Design review of a nanobody against Paragonimus dynein light chain

The target is dynein light chain from Paragonimus, possibly a single domain of it: MVTVDIRHTEMEDEMKTAAVDAATHASENFTTEKEMAAYIKSQFDKKFKPVWHCVAGRDFGSYVTHHGGHIIYFYIDDRAFLLFKTG

The starting nanobody, numbered sequentially along the chain, is: QVQLQESGGGLVQAGGSLRLSCAASGTTISKYAMGWYRQAPGKERELVAGIYIKGIILYADSVKSRFTISRDNAKNTVYLQMNSLKPEDTAVYYCAAGKSLATEIEYWGQGTQVTVSS

In silico complex, binder last:
Amino acid sequence: MVTVDIRHTEMEDEMKTAAVDAATHASENFTTEKEMAAYIKSQFDKKFKPVWHCVAGRDFGSYVTHHGGHIIYFYIDDRAFLLFKTG
Amino acid sequence: QVQLQESGGGLVQAGGSLRLSCAASGTTISKYAMGWYRQAPGKERELVAGIYIKGIILYADSVKSRFTISRDNAKNTVYLQMNSLKPEDTAVYYCAAGKSLATEIEYWGQGTQVTVSS
Repeated sequence: MVTVDIRHTEMEDEMKTAAVDAATHASENFTTEKEMAAYIKSQFDKKFKPVWHCVAGRDFGSYVTHHGGHIIYFYIDDRAFLLFKTG
Repeated sequence: QVQLQESGGGLVQAGGSLRLSCAASGTTISKYAMGWYRQAPGKERELVAGIYIKGIILYADSVKSRFTISRDNAKNTVYLQMNSLKPEDTAVYYCAAGKSLATEIEYWGQGTQVTVSS
């Protein structure tokens, strides 16, 4: 069973749903975390205006400065995704 | 030609349940992420639930634990079981199919009305 576990977010429902959707699509269609992160960042720049950044991987820590309300950190199974906006 | 046909909408009292169905023709639903959107009067269409090709399921926070999406590939049909309905669930519900449910929807159904009275 594949599970989604949102660990931290400031996003409203629409943006949160879009983030999980983009990461789910990326997880199904790409094999490297770099490709997944690139896809997710690209979709968010298009839909919600730049500049977004995405990290995908396992066992990383993070601490970033971000635009208020524009951060989400979540897992799909054992892979973490950090997505946030600057600017 | 691909068609998505929703059914199962109607009028229900608050606290009640409805089951929506989306029958697909012209394609097989296993090729797509399948989802349900809703649009209340004066509001934007919002994704309510999705089920992805490899089985990942996504719910909007407002419906989590109350709604259940499922699919039956043999019947080429997607379902939305809606329990504990509230007046704010009143909307037209649309079935959607695509590569992505937020940005790459390829097909929409015509919609089915759900009205929840208090």

Structures and outcomes alike are computational: a prediction, not an assay, decides how each design fares.

Round 1 makes the binder edits Ile53Lys and Ile56Arg in CDR2 and Leu101Arg in CDR3. The variant underperforms the starting design in silico, so the start remains the template, the best design so far and the base for further edits. In the template, Ile56 rests against target Val2 and Thr24, while the backbones of Ile53 and Leu101 hydrogen-bond to target Glu28 and Asp21, respectively. The variant cannot be placed reliably. Arginine may suit the largely nonpolar site of Ile56 poorly, but no edit is isolated.

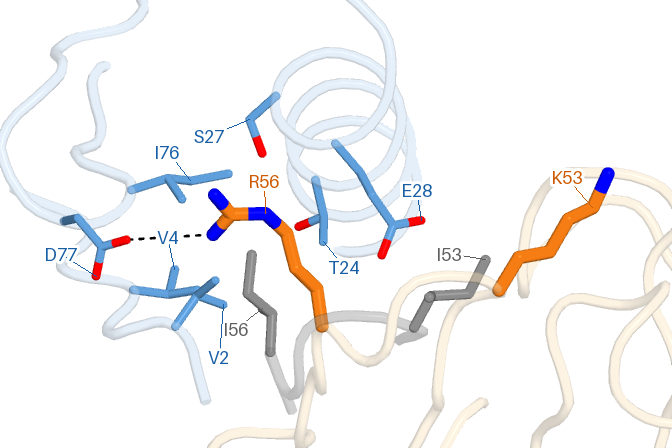
Ile56Arg and Ile53Lys, with old side chains in gray, new ones in orange, and target residues including Val2, Thr24 and Glu28 in blue. In every panel, a dashed line is a polar contact in that particular model; the text counts only contacts that most of the models share.

Round 2 tries Lys54Arg in CDR2 and roughly ties with the template, so Lys54 stays. Both residues lie against target Glu28 and hydrogen-bond to it through their backbone. Arginine lacks the lysine's bond to the Glu28 backbone, which appears to matter little.

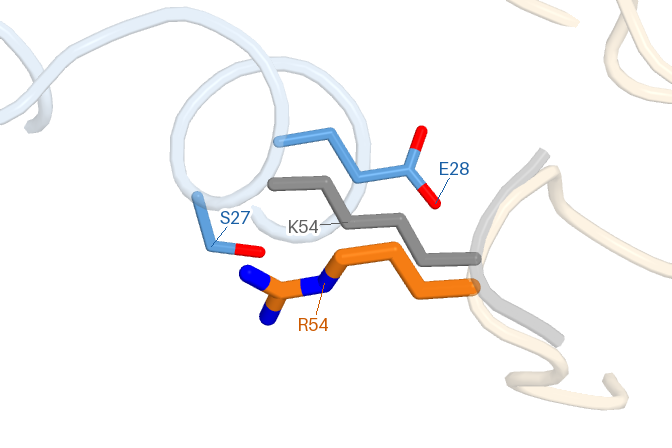
Lys54Arg beside target Ser27 and Glu28.

Round 3 combines Ile57Leu in CDR2 with Ser100Thr and Ala102Ser in CDR3. It outperforms the template by a wide margin in silico, and all three edits are carried forward. The pose shifts. Where Ile57 had no stable contact, Leu57 packs against target Met1 and Thr3 and forms backbone-to-backbone hydrogen bonds with Val2 and Val4, much as neighboring strands pair. Thr100 packs against target Asp21 where serine hydrogen-bonded to it. Ser102 keeps the alanine's contact with target Ala18 and its backbone bond to Asp21, loses the bond to Lys47, reaches Thr17 and offers its hydroxyl to Asp21.

Elsewhere, binder Tyr52 gains contact with target Val20 and the Asp21 backbone, and binder Ile56 meets target Ile76. Binder Glu44 leaves the like charge of target Glu14, while Ile53 and Lys54 lose their backbone bonds to target Glu28. The new backbone pairing plausibly contributes, though the edits share the credit.

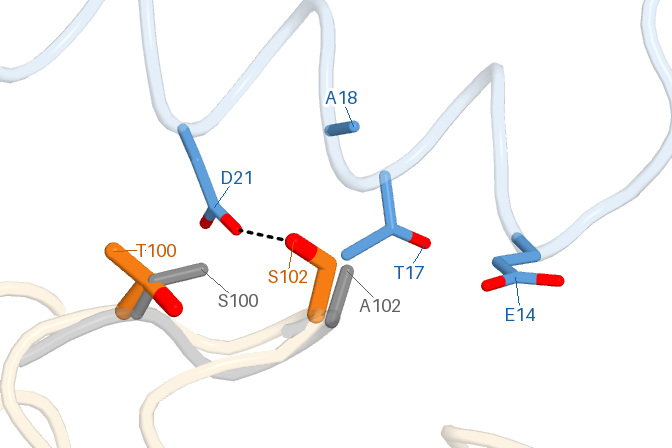
Ala102Ser and Ser100Thr near target Thr17, Ala18 and Asp21, with the old binder laid onto the new pose.

Round 4 brings Lys54Tyr, Ile56Leu and Thr103Trp, which together underperform badly in silico and are dropped. In the template, Lys54 lies against target Glu28, Ile56 meets target Ile76, and Thr103 only grazes target Asp21 and Lys47. No dependable complex emerges for the variant. Added aromatic bulk or the loss of a positive charge near Glu28 could be responsible.

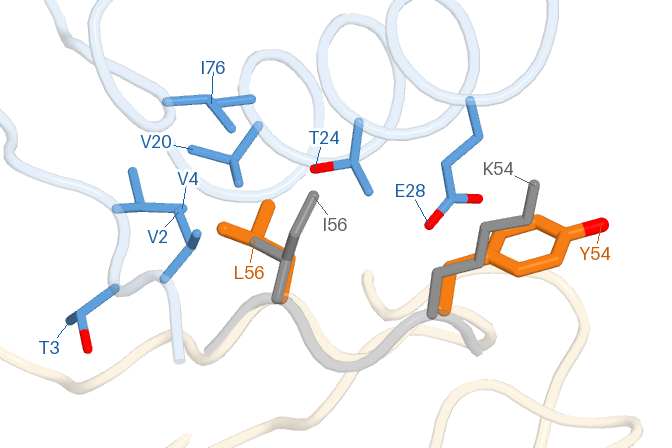
Ile56Leu and Lys54Tyr near target Thr24, Glu28 and Ile76, with the variant laid onto the template's pose.

Round 5 joins Lys54Ser to the reversions Leu57Ile and Ser102Ala. In silico it greatly underperforms, and the template stands. Ser54 hydrogen-bonds to target Glu28, but the pose shifts and several starting contacts return. Ile57 loses the pairing with the target's N-terminus, Ala102 has no hydroxyl for target Asp21, and binder Tyr52 and Ile56 give up their recent gains. Since Thr100 is still present, the advance in round 3 probably depends on Leu57, Ser102 or both, although the edit at 54 clouds the comparison.

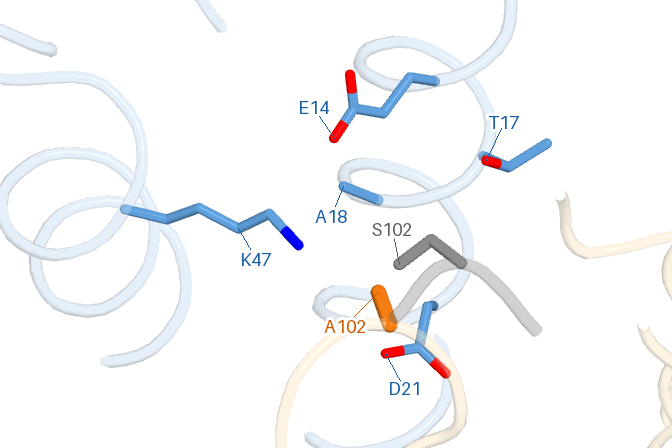
Ser102Ala among target Thr17, Ala18, Asp21 and Lys47.

Round 6 makes the single CDR3 edit Lys99Arg, which outperforms the template in silico and is kept. Neither residue holds a steady contact with the target, and the charge is unchanged. The contacts do not explain the gain.

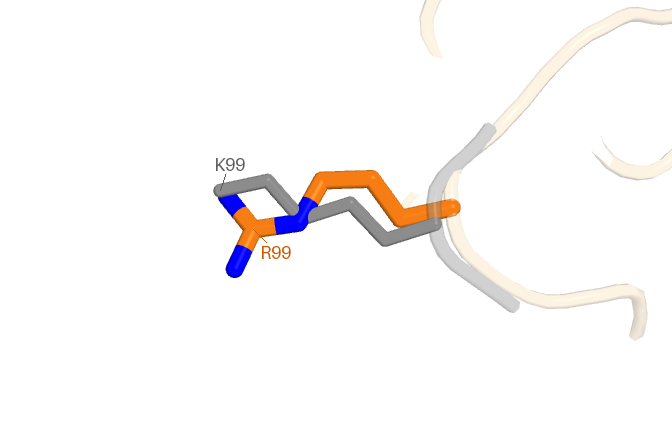
Lys99Arg, with no target residue close enough to be drawn.

Round 7 tests Gly55Thr, Leu57Phe and Ser102Asn. The set underperforms heavily in silico and is discarded. Template Gly55 brushes target Met1 and Val2, Leu57 pairs with that same segment, and Ser102 sits against the target helix at Thr17, Ala18 and Asp21. Every edit adds bulk, so crowding is plausible, but there is no trustworthy pose to confirm it.

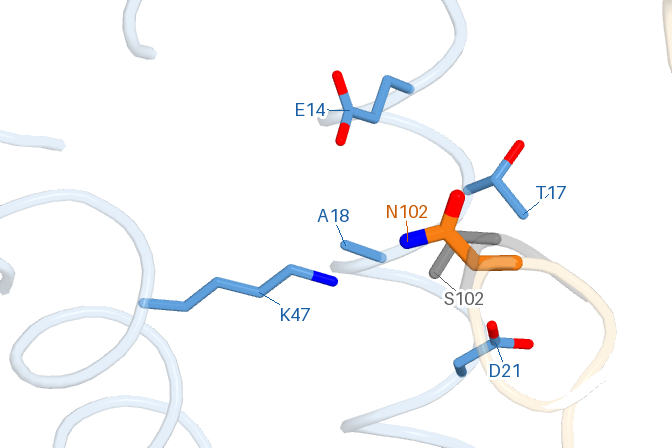
Ser102Asn near target Thr17, Ala18 and Asp21.

Round 8 introduces Ala33Val in CDR1 with Thr103Ser and Glu104Gly in CDR3. This variant outperforms in silico and becomes the template. Positions 33 and 104 have no lasting target contact before or after, and Ser103 only skims target Lys47, to which Thr103 hydrogen-bonded. The gains appear in CDR2, where Lys54 recovers its hydrogen bonds with target Glu28 and Ile56 packs against target Thr24. The effect may be indirect, through loop shape or reduced negative charge, and cannot be assigned to one edit.

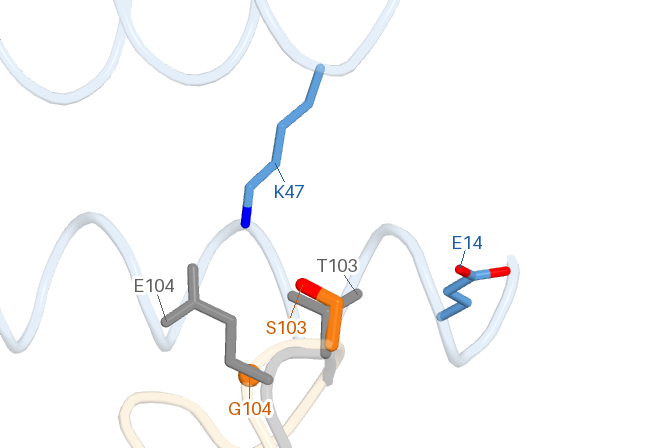
Thr103Ser and Glu104Gly with target Glu14 and Lys47.

Round 9 applies Tyr52Trp, Tyr59Glu and Ser102Leu, and the result underperforms severely in silico, leaving the template unchanged. Binder Tyr52 normally lies across target Val20, Asp21 and Thr24 and hydrogen-bonds to both the side chain and backbone of Asp21. Binder Tyr59 rests on target Thr3. The variant has no reliable pose, perhaps because it removes the hydroxyls that Tyr52 and Ser102 present to Asp21 while enlarging both residues.

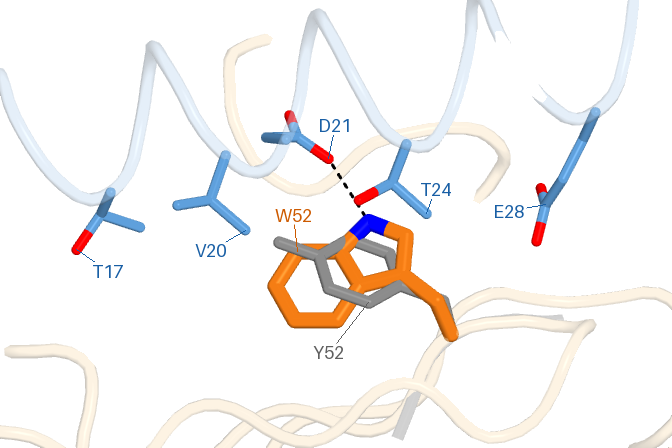
Tyr52Trp facing target Val20, Asp21 and Thr24.

Round 10 groups Tyr52Leu, Leu58Ile and Leu101Val. It underperforms by a large margin in silico and is not kept. In the template, Leu58 touches target Val4 and Val20, and the Leu101 backbone bonds to target Asp21. The variant's placement is uncertain. Leucine cannot supply the side-chain hydrogen bonds of Tyr52, and branching near the backbone at 58 and 101 may also disturb the fit.

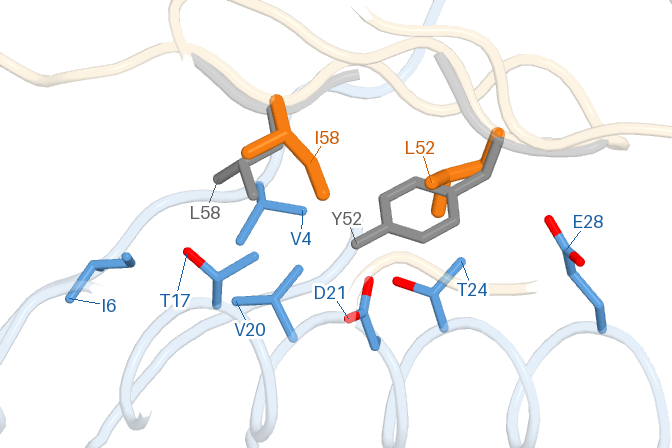
Tyr52Leu and Leu58Ile near target Val4, Val20 and Asp21, with the variant laid onto the template's pose.

Round 11 makes Tyr59Gly alone, which strongly underperforms in silico, so Tyr59 stays. Glycine loses the packing against target Thr3, and binder Tyr52 loses its bond to the backbone of target Asp21. The ring probably supports the arrangement of CDR2 as well as touching the target, whereas glycine may loosen it.

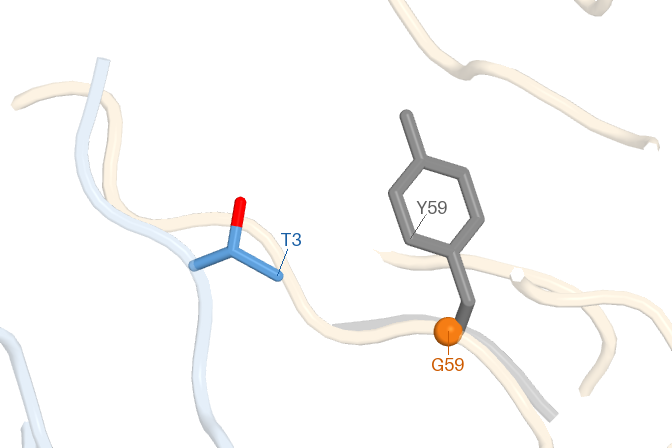
Tyr59Gly beside target Thr3.

In round 12, Thr100Val underperforms the template in silico and is set aside. Both side chains pack against target Asp21, so the contacts offer no explanation. Valine swaps a hydroxyl for a methyl, and a branched, wholly nonpolar group may be unwelcome next to a carboxylate.

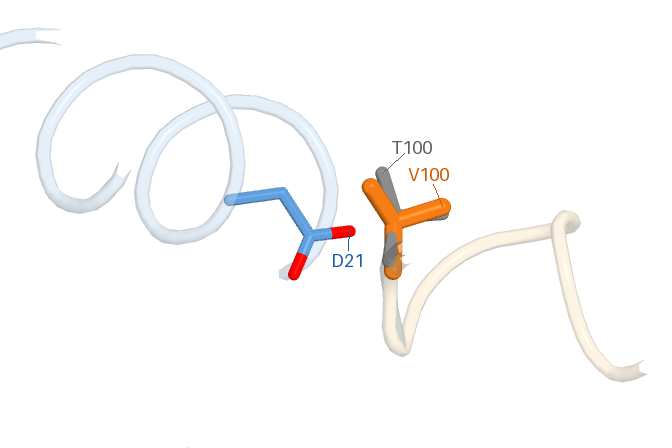
Thr100Val beside target Asp21.

Round 13 combines Gly55Asp, Leu58Lys and Thr100Glu. In silico the combination underperforms sharply, and none of it is retained. No convincing pose is found. Judging from the template, lysine would bring a charge to the nonpolar contact with target Val4 and Val20, glutamate would face the like charge of target Asp21, and aspartate would add a side chain near target Met1 and Val2. Any of these could hurt.

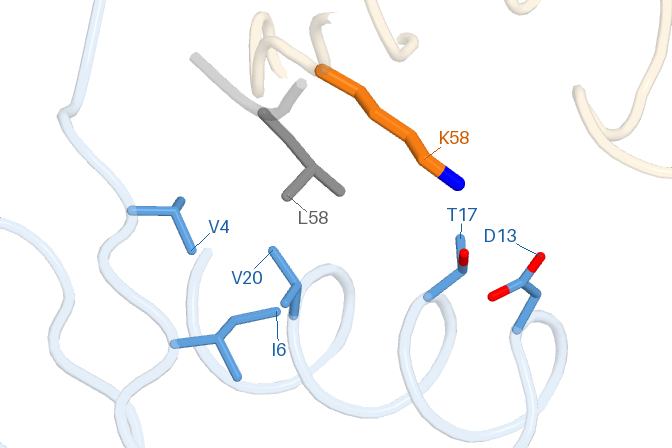
Leu58Lys among target Val4, Ile6, Thr17 and Val20.

Round 14 tries Tyr52Arg, Leu57Ile and Leu101Phe, which greatly underperform in silico and are dropped. The edits alter the binder's contacts with target Asp21, at 52 and 101, and with the target's N-terminus, at 57. The resulting complex is too uncertain to read. Ile57 made no steady contact in the earlier designs that could be placed, so it is one suspect.

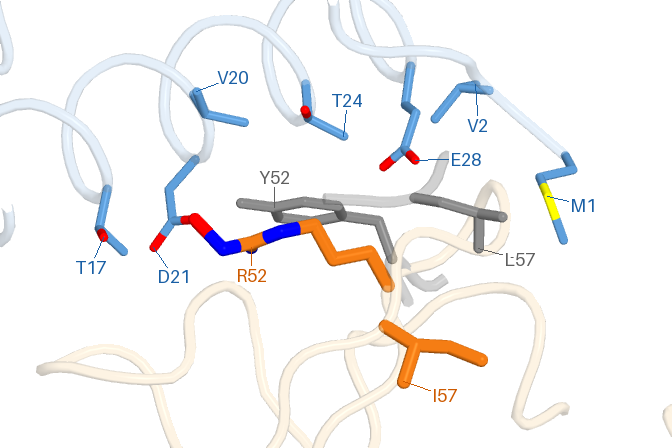
Tyr52Arg and Leu57Ile with target Met1, Val2, Val20, Asp21 and Thr24.

Round 15 makes Ile51Val, Ile53Asp and Ser102Asn. The variant underperforms in silico, and the template holds. Position 51 has no stable contact either way. Asp53 puts a negative charge near target Glu28, which isoleucine only brushed, and binder Lys54 loses its hydrogen bonds there. Asn102 extends its packing to target Glu14 and keeps the backbone bond to Asp21, but lacks the serine's side-chain bond. Charge repulsion and that missing bond are both plausible costs.

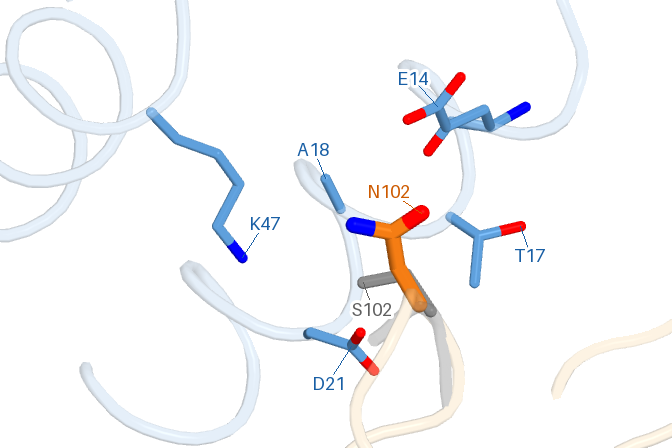
Ser102Asn against target Glu14, Thr17, Ala18 and Asp21.

Round 16 tests Tyr52Lys by itself. It underperforms drastically in silico and is rejected. Lysine could in principle pair with target Asp21, yet the binder no longer settles into a credible pose. A positive charge apparently cannot replace the tyrosine's combination of ring packing and hydrogen bonding.

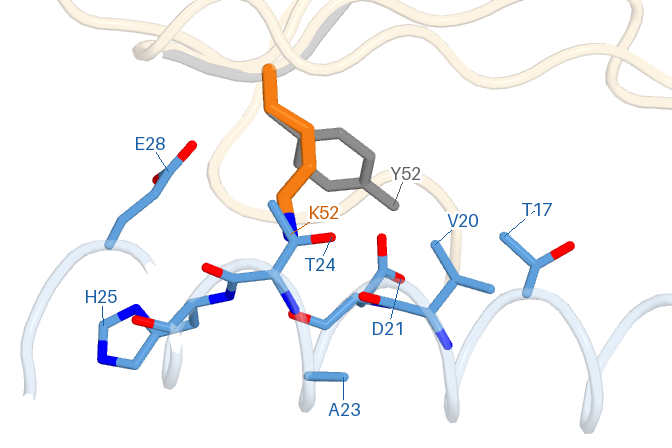
Tyr52Lys near target Val20, Asp21 and Thr24, with the variant laid onto the template's pose.

Round 17, Thr100Ala, comes out about level with the template, which keeps Thr100. Alanine still packs against target Asp21. The threonine hydroxyl therefore seems dispensable, and valine's deficit in round 12 more likely reflects its extra nonpolar bulk.

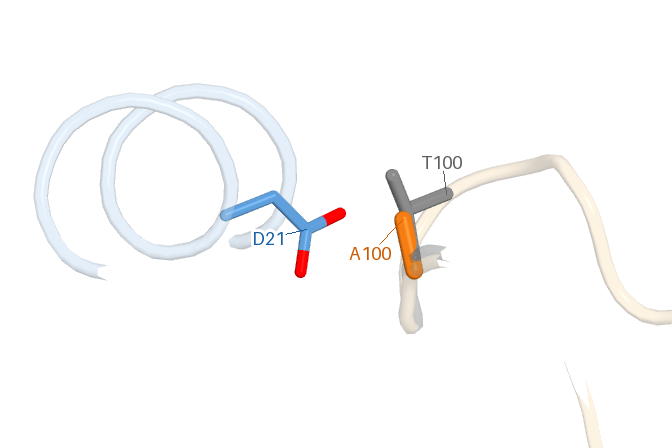
Thr100Ala beside target Asp21.

Round 18 isolates Tyr52Arg, which underperforms by a wide margin in silico and is not adopted. The tyrosine's contacts with target Val20, Asp21 and Thr24 give way to an unresolved pose, so this edit alone could account for round 14. Arginine has a flat, hydrogen-bonding end group, but presumably not the geometry this site favors.

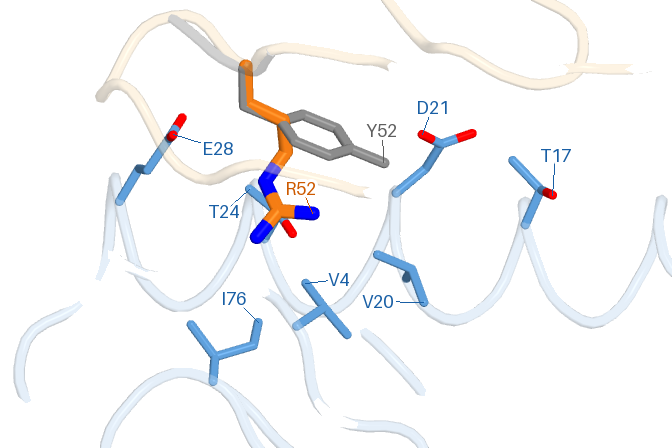
Tyr52Arg near target Val20, Asp21 and Thr24, with the variant laid onto the template's pose.

The best design overall is the round 8 template, carrying Ala33Val, Ile57Leu, Lys99Arg, Ser100Thr, Ala102Ser, Thr103Ser and Glu104Gly. It far outperforms the start in silico, and its interface is predicted with confidence.

Its sequence is: QVQLQESGGGLVQAGGSLRLSCAASGTTISKYVMGWYRQAPGKERELVAGIYIKGILLYADSVKSRFTISRDNAKNTVYLQMNSLKPEDTAVYYCAAGRTLSSGIEYWGQGTQVTVSS

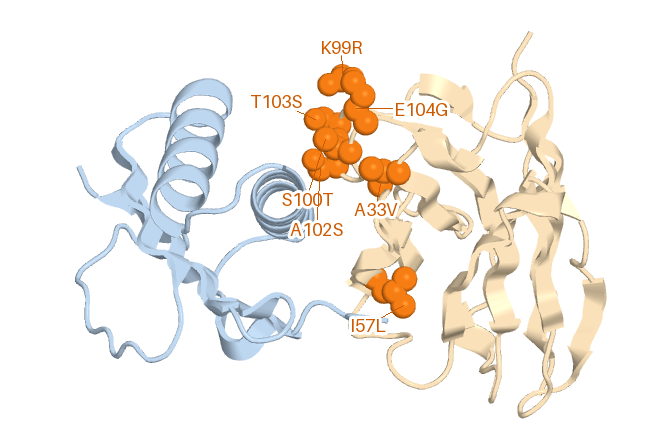
The final complex, with the target in pale blue, the binder in pale orange and side chains that differ from the start as orange spheres.

The predictions favor a binder that holds both the target helix around Asp21 and the target's N-terminal segment. On the helix, they favor tyrosine at binder position 52, with its ring across target Val20 and Thr24 and its hydroxyl at Asp21. CDR3 surrounds the same aspartate with the backbone of Leu101, a small hydrogen-bond donor, serine, at 102, and threonine or alanine at 100. Along the N-terminus, the favored design has Leu57 pairing with the target backbone, Tyr59 against target Thr3, and nonpolar Ile56 and Leu58 bridging to the helix. Lysine or arginine at 54 suits target Glu28, and Arg99 helps for reasons the contacts do not show.

The predictions argue against replacing binder Tyr52, even with a charge complementary to the target, and against glycine at 59 or valine at 100. With less certainty, because the edits came in groups, they also disfavor isoleucine or phenylalanine at 57, residues larger than serine at 102, charges at 56 or 58, and acidic side chains near target Asp21 or Glu28.